Mutating a minibinder against a fibronectin type-III domain-containing protein

The target is a fibronectin type-III domain-containing protein from a bioreactor metagenome.

Target sequence, possibly a single domain of the protein: MANQLQEQYHRYPALIPAYTHLHDRLPKEVSGLKAEWTKEGYLLHWKAEQSDTNPELARYFVVYCFKAGEKADITNPANIVTITNKTFYLLPYEKGNDKYKYVVTAVDRFHNESKKGKSKKVKL

Starting binder sequence: GHHDDEEEDEALAREMEREMERFMEKHGAAFAEQGGRMEDFRRISFVLFHREYKRVRAERRAAKKAKQ

Folding the sequences together gives this model.
Amino acid sequence: MANQLQEQYHRYPALIPAYTHLHDRLPKEVSGLKAEWTKEGYLLHWKAEQSDTNPELARYFVVYCFKAGEKADITNPANIVTITNKTFYLLPYEKGNDKYKYVVTAVDRFHNESKKGKSKKVKL
Amino acid sequence: GHHDDEEEDEALAREMEREMERFMEKHGAAFAEQGGRMEDFRRISFVLFHREYKRVRAERRAAKKAKQ
Repeated sequence: MANQLQEQYHRYPALIPAYTHLHDRLPKEVSGLKAEWTKEGYLLHWKAEQSDTNPELARYFVVYCFKAGEKADITNPANIVTITNKTFYLLPYEKGNDKYKYVVTAVDRFHNESKKGKSKKVKL
Repeated sequence: GHHDDEEEDEALAREMEREMERFMEKHGAAFAEQGGRMEDFRRISFVLFHREYKRVRAERRAAKKAKQ
């Protein structure tokens, strides 16, 4: 209890390093990142080994969107469009006139985020 | 000096905390609806914004050094 109270006084920077030291490996990058038309619309989808219980496997995915000329910098949370436990995302298709690129990262149960993989360019 | 850097770092940290709160307000309901655990969502959000904090802090310090 006393240690937890001390951690509250150093709230923002102190919580993560202690927890993430339990598991240093990053999860595998997603594979097969594609965009395809389906009955539900224009769907971004990917493949990953996923588990709620295996600490080495993905639990969630972070989906990022960047404008085509923008650097795909995943350190900026403003580019996140969703965090999901699914392996797909319904793209907000309009008229196909605007170019974007999407990146998907995997997150394990210790909240480690994979390296970014290849981006997928789309017209929305 | 060092005191100026500390004040800037603290102000940046508070800005990032406000952005993280807005992020959680924006995305939290959808995450929960999918069956995501809200404890996981809060911790993932913290990791993402702590990384952004460190990135921005490093950029500001590099820019100051380039002016010297």

All structures and binding outcomes here are computed predictions, with no measured affinities behind them.

Q: What do I44G and F46L, both in the binder's second helix, do to the starting design?

A: The candidate comes out far behind in the prediction. Binder Ile44 rests against the target's Tyr60, Val107 and His111, and glycine has no side chain to fill that space. The binder shifts, and its Arg37 and Asp40 lose their hydrogen bonds to target Tyr60. Position 46 makes no lasting contact in either form, so the missing isoleucine is the likelier cause.

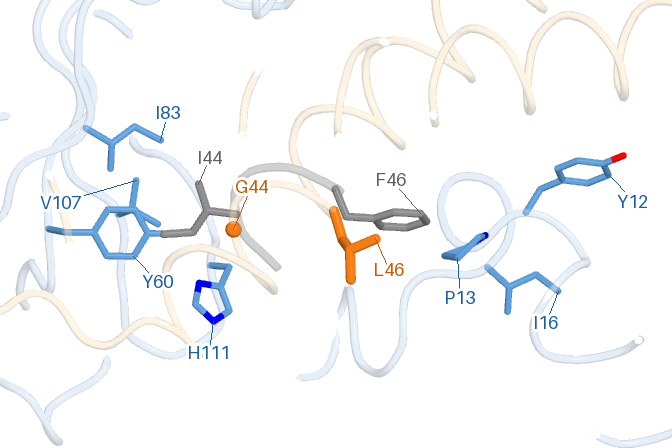
I44G and F46L, with old side chains in gray, new ones in orange and target residues, including Tyr60, Val107 and His111, in blue. These views use one predicted model apiece and draw its polar contacts as dashes; the text goes by what most predictions agree on, which may be fewer bonds.

Q: How does the starting design respond to E21R in the first helix and F49K in the second?

A: It falls far behind in the prediction. Neither residue at binder position 21 steadily engages the target, and Lys49 meets target Pro77 just as Phe49 does. The contacts leave the loss unexplained, though a charged lysine may be a poorer cover for proline than an aromatic ring.

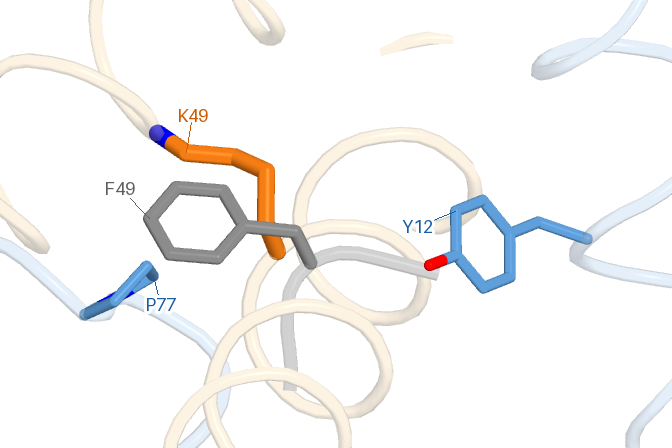
F49K with target Tyr12 and Pro77.

Q: What about M16L and A30K, both in the first helix?

A: This pair comes out ahead in the prediction and becomes the parent, the design on which further mutations are made. Neither position holds a contact with the target before or after. Binder Gln34 moves its packing from target Thr84 to Lys86, a small change that does not clearly account for the gain.

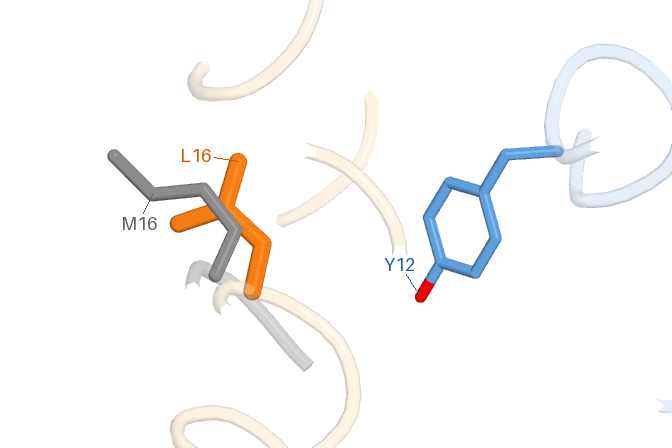
M16L with target Tyr12.

Q: What happens with R14E in the first helix, G36D in the loop and R51Y in the second helix?

A: The prediction puts this candidate far behind the parent. It cannot be placed reliably on the target, so only the old contacts offer clues. Binder Arg51 donates a hydrogen bond to the backbone of target Ile74 and forms a salt bridge with Glu113, a charge pairing tyrosine cannot supply. Binder Gly36 grazes target Tyr60 and Asn85, and aspartate might strain the loop there. No single mutation can be blamed.

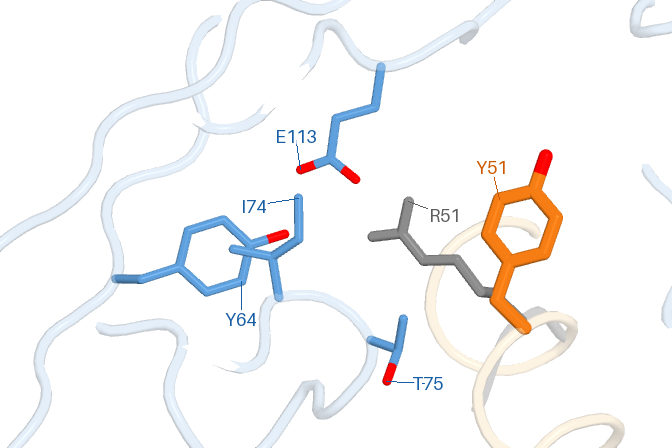
R51Y with target Tyr64, Ile74, Thr75 and Glu113.

Q: How do R43A and V47M, a turn apart on the second helix, fare?

A: They come out ahead in the prediction, and both pass into the new parent. Binder Ala43 still touches target His111, so that contact does not need a long side chain. Binder Val47 leans on target Pro17, whereas Met47 only brushes His111 and Glu113. Binder Gln34 also loses its contact with target Lys86. None of this offers an obvious reason for the improvement.

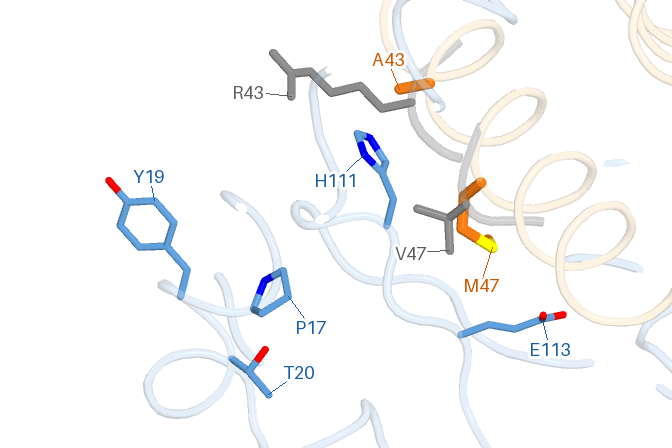
R43A and V47M with target residues including Pro17, His111 and Glu113.

Q: Where do F46Y, E52I and R55E, all in the second helix, leave the design?

A: Behind the parent in the prediction. Binder Arg55 has a salt bridge to target Asp73 and a hydrogen bond to Thr75, and Glu55 keeps neither. The binder shifts, its Tyr46 lacks the contact Phe46 has with target Tyr9, and its Ile52 stays on target Pro77. The lost contacts may contribute, but their separate effects are unknown.

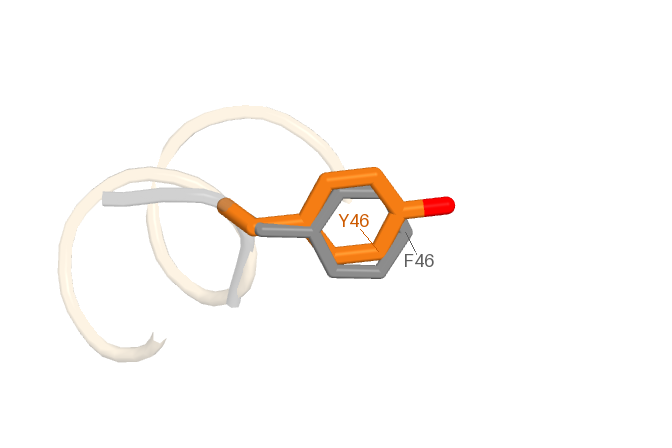
F46Y, with the old binder superimposed on the new pose.

Q: What comes of E52D and Y53I, neighbors in the second helix?

A: The candidate lands far behind in the prediction. Binder Asp52 still reaches target Pro77, and position 53 has no stable target contact either way. The binder nevertheless moves, and its Arg55 lets go of target Thr75. Aspartate and beta-branched isoleucine may support this stretch of helix less well, which would make the effect indirect.

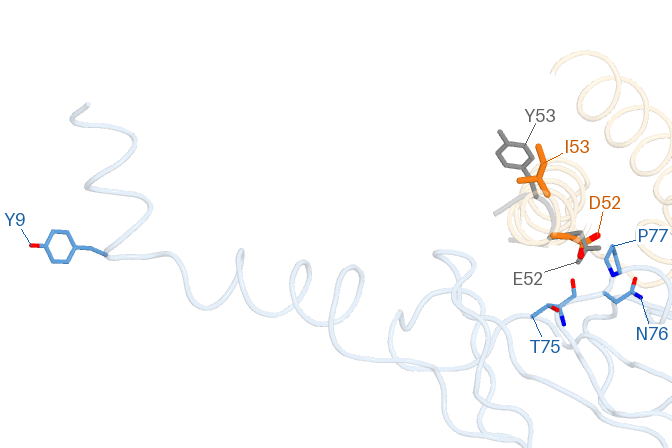
E52D and Y53I with target Tyr9, Thr75, Asn76 and Pro77.

Q: What if the first helix takes L16Y and F31M?

A: The result comes out behind in the prediction. Binder Met31 keeps the target partners of Phe31, Tyr60 and Ile83, while Tyr16 finds no regular partner. Farther off, binder Arg51 loses its hold on target Ile74 and Thr75. A flexible methionine may fit the hydrophobic patch less snugly than a flat ring, although L16Y could also contribute.

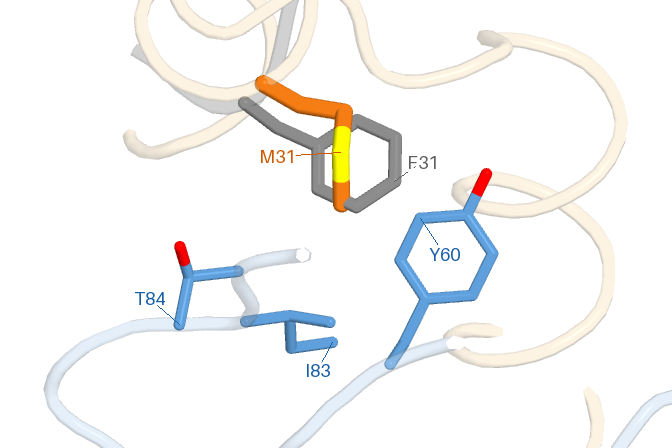
F31M with target Tyr60, Ile83 and Thr84.

Q: How does F23L in the first helix combine with L48K and E52M in the second?

A: In the prediction, the combination finishes far behind. Binder Leu23 keeps target Ile80 but no longer reaches Ile83. Binder Lys48 leaves target Ile80, gaining hydrogen bonds to Tyr64 and the Ile74 backbone and a salt bridge to Glu113. Binder Met52 stays on target Pro77, but the pose changes and binder Arg51 loses its own bond to target Ile74. The new polar contacts may not repay the cost of burying a charge and giving up hydrophobic packing.

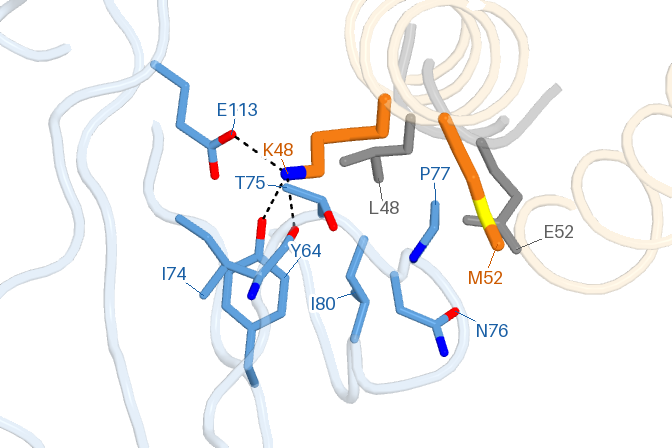
L48K and E52M with target residues including Tyr64, Pro77, Ile80 and Glu113.

Q: What is the effect of Q34E at the end of the first helix, with E52R and R55K in the second?

A: This candidate comes out ahead in the prediction and takes over as parent. Binder Glu34 preserves the hydrogen bonds to target Thr84 and Asn85 and adds contact with the positively charged Lys86. Binder Arg52 covers target Asn76 as well as Pro77, and binder Lys55 retains the links to target Asp73 and Thr75. The binder resettles, bringing its Met20 onto target Tyr9. Better charge matching near target Lys86 and Asp73 is plausible, but the credit belongs to the set.

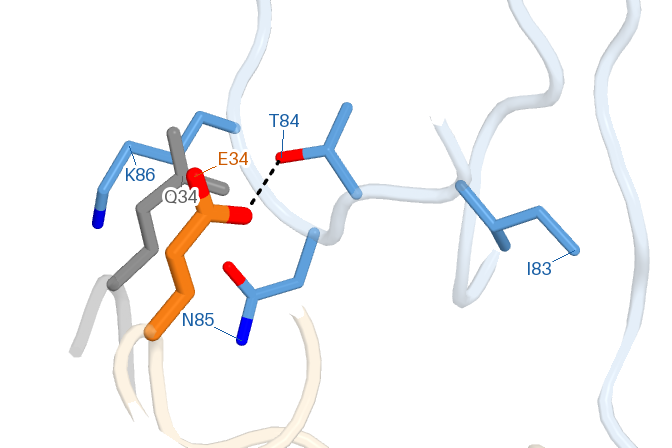
Q34E with target Ile83, Thr84, Asn85 and Lys86.

Q: What follows from the reversions E34Q and A43R, together with F46M in the second helix?

A: The candidate draws about level in the prediction, and the parent stays. Binder Gln34 keeps the hydrogen bonds but drops target Lys86, while binder Arg43 meets target His111 as alanine does. Binder Met46 sits on target Ala14 instead of Tyr9 and Tyr12. Unless the effects cancel, neither Glu34 nor Ala43 seems essential to the binder.

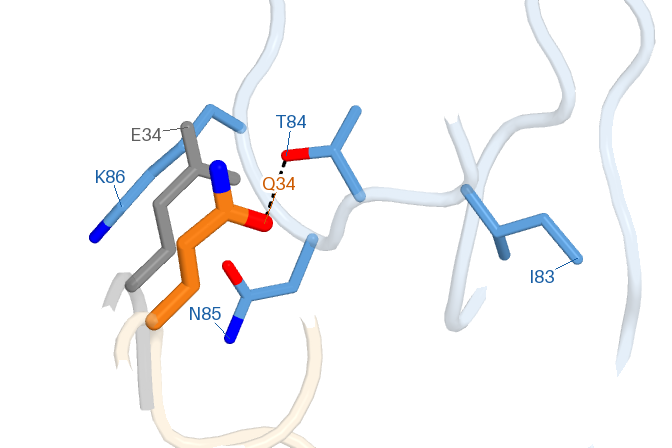
E34Q with target Ile83, Thr84, Asn85 and Lys86.

Q: How do E25Y and F31L in the first helix, plus L48H in the second, compare with the parent?

A: They come out far behind in the prediction. Binder Leu31 loses target Tyr60 and only skims Ile83. Binder His48 keeps target Ile80 and adds hydrogen bonds to Tyr64 and the Ile74 backbone. The pose shifts, and binder position 25 still has no firm contact. As with lysine, new hydrogen bonds from position 48 fail to rescue a candidate that also gives up a phenylalanine, so either change could be responsible.

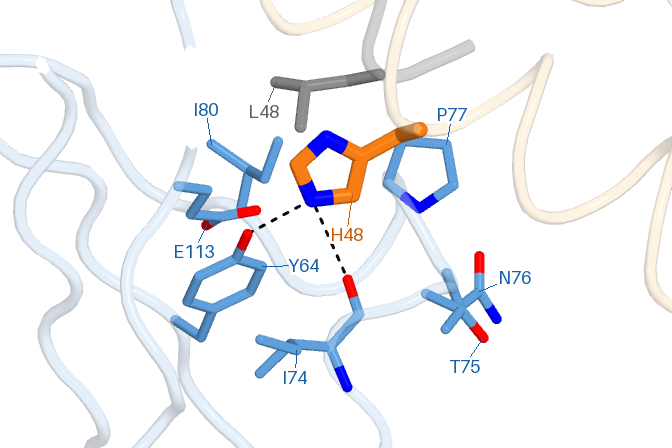
L48H with target residues including Tyr64, Ile74, Pro77 and Ile80.

Q: And E25T in the first helix with K54N in the second?

A: The prediction is about even, and neither mutation is kept. Neither position engages the target consistently, before or after, so these polar swaps probably matter little. Binder Met20 slips off target Tyr9 at no apparent cost.

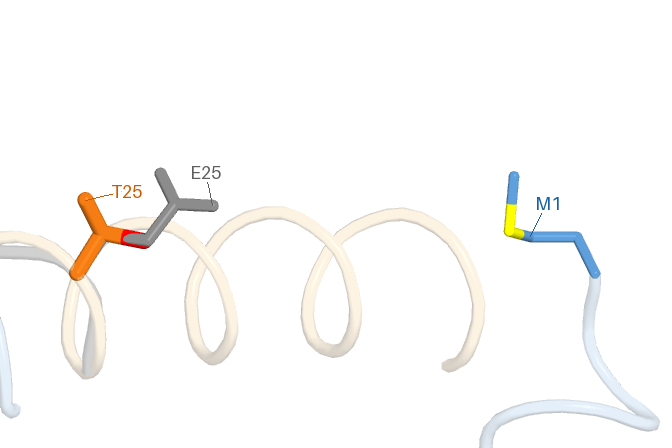
E25T with target Met1.

Q: What does K30R in the first helix do alongside the charge reversal K55E in the second?

A: The candidate roughly ties in the prediction, leaving the parent in place. Binder Arg30, like lysine, makes only glancing contact with target Thr82 and Tyr89. Binder Glu55 still lies against target Thr75 but loses the hydrogen bond to it and the salt bridge to Asp73. Those bonds appear dispensable here, which cautions against blaming R55E alone for the earlier setback.

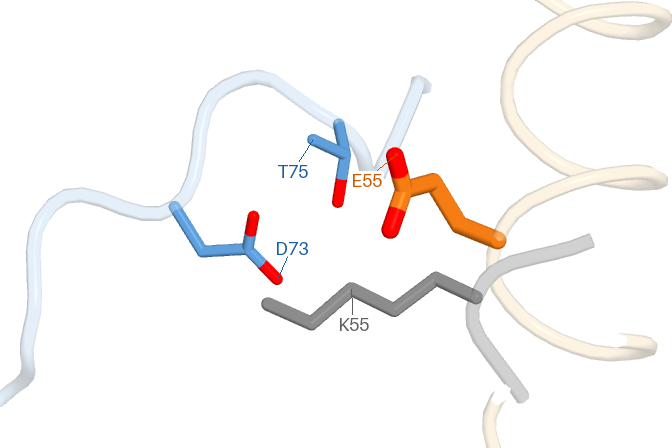
K55E with target Asp73 and Thr75.

Q: How does the design take K30Y in the first helix and I44L in the second?

A: It comes out about level in the prediction, so the parent is unchanged. Binder Tyr30 hardly reaches target Thr82. Binder Leu44 holds target Ile83 and Val107 but gives up Tyr60 and His111, while binder Arg52 gains a salt bridge to target Asp73. Set beside the glycine result, this suggests that hydrophobic bulk matters more than exact shape at position 44.

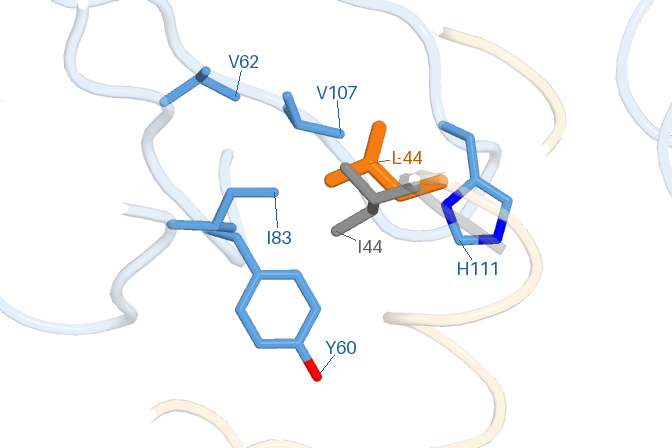
I44L with target Tyr60, Val62, Ile83, Val107 and His111.

Q: What happens when the second helix carries F46W and R51V?

A: The candidate is neither clearly ahead nor behind in the prediction, and it is not carried forward. In a shifted pose, binder Trp46 lies along target Pro13, Ala14 and Leu15 and hydrogen-bonds to the Ala14 backbone. Binder Val51 touches target Thr75 but lacks arginine's bonds to Ile74 and Glu113. Either tryptophan compensates or those bonds contribute little.

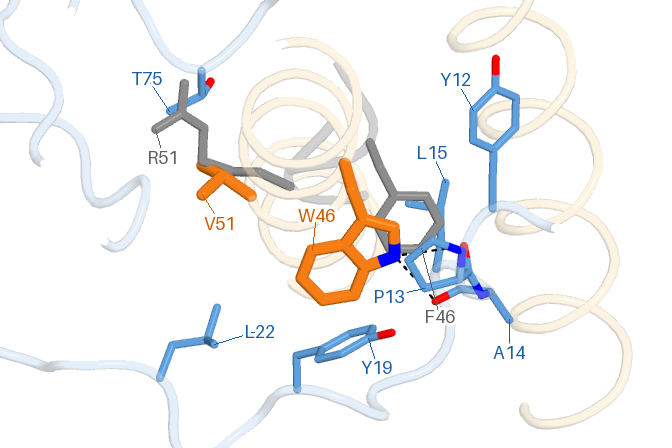
F46W and R51V with target residues including Pro13, Ala14, Leu15 and Thr75.

Q: What results from F31Y in the first helix and F46I in the second?

A: This pair comes out behind the parent in the prediction. Binder Tyr31 keeps target Ile83 but trades Tyr60 for Thr84, and binder Ile46 meets target Ile16 in place of Tyr9 and Tyr12. As the binder moves, its Glu34 loses target Asn85 and Lys86. The added hydroxyl may suit the hydrophobic patch poorly, though its effect cannot be separated from that of F46I.

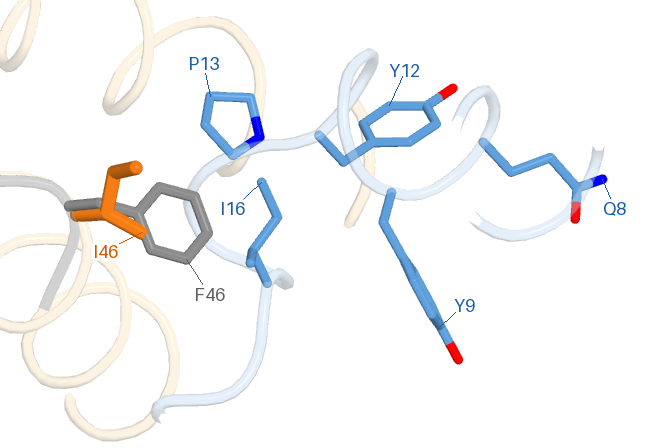
F46I with target residues including Tyr9, Tyr12 and Ile16.

The best design overall carries M16L, A30K, Q34E, R43A, V47M, E52R and R55K. It comes out far ahead of the starting design in the prediction, and its interface is modelled with confidence.

Final binder sequence: GHHDDEEEDEALARELEREMERFMEKHGAKFAEEGGRMEDFRAISFMLFHRRYKKVRAERRAAKKAKQ

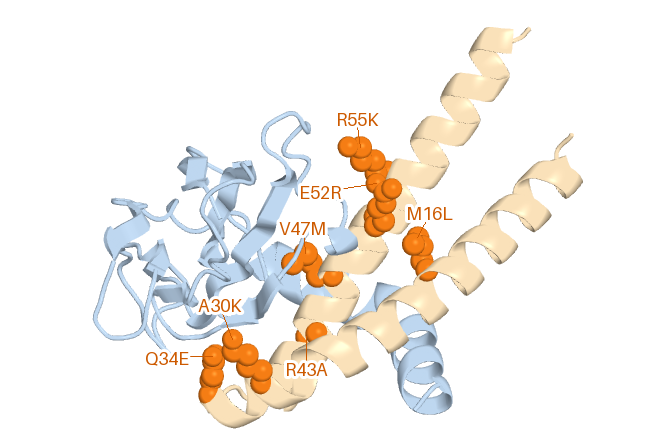
The final complex, with the target in pale blue, the binder in pale orange and side chains that differ from the start as orange spheres.

The predictions favor a binder that covers the target's Tyr60, Pro77, Ile80, Ile83 and Val107 with nonpolar side chains. On the binder, that means phenylalanine at 23, 31 and 49, leucine at 48, and isoleucine or leucine at 44. Every candidate replacing Phe31 falls behind, as do those with leucine at 23, glycine at 44, lysine or histidine at 48, or lysine at 49. These look like changes to avoid, although each comes with other mutations.

Around that core, the favored designs have glutamate or glutamine at binder position 34, hydrogen-bonded to target Thr84 and Asn85, and retain binder Asp40 against target Arg59 and Tyr60, though no alternative to that aspartate is tested. Arginine at binder position 52 belongs to the best combination, while aspartate, isoleucine and methionine there appear only in candidates that fall behind. Binder positions 30, 43, 46, 51 and 55 accept some substitutions, depending on the accompanying mutations. Overall, the predictions favor keeping the hydrophobic core intact and varying its rim over trading core packing for extra hydrogen bonds or salt bridges.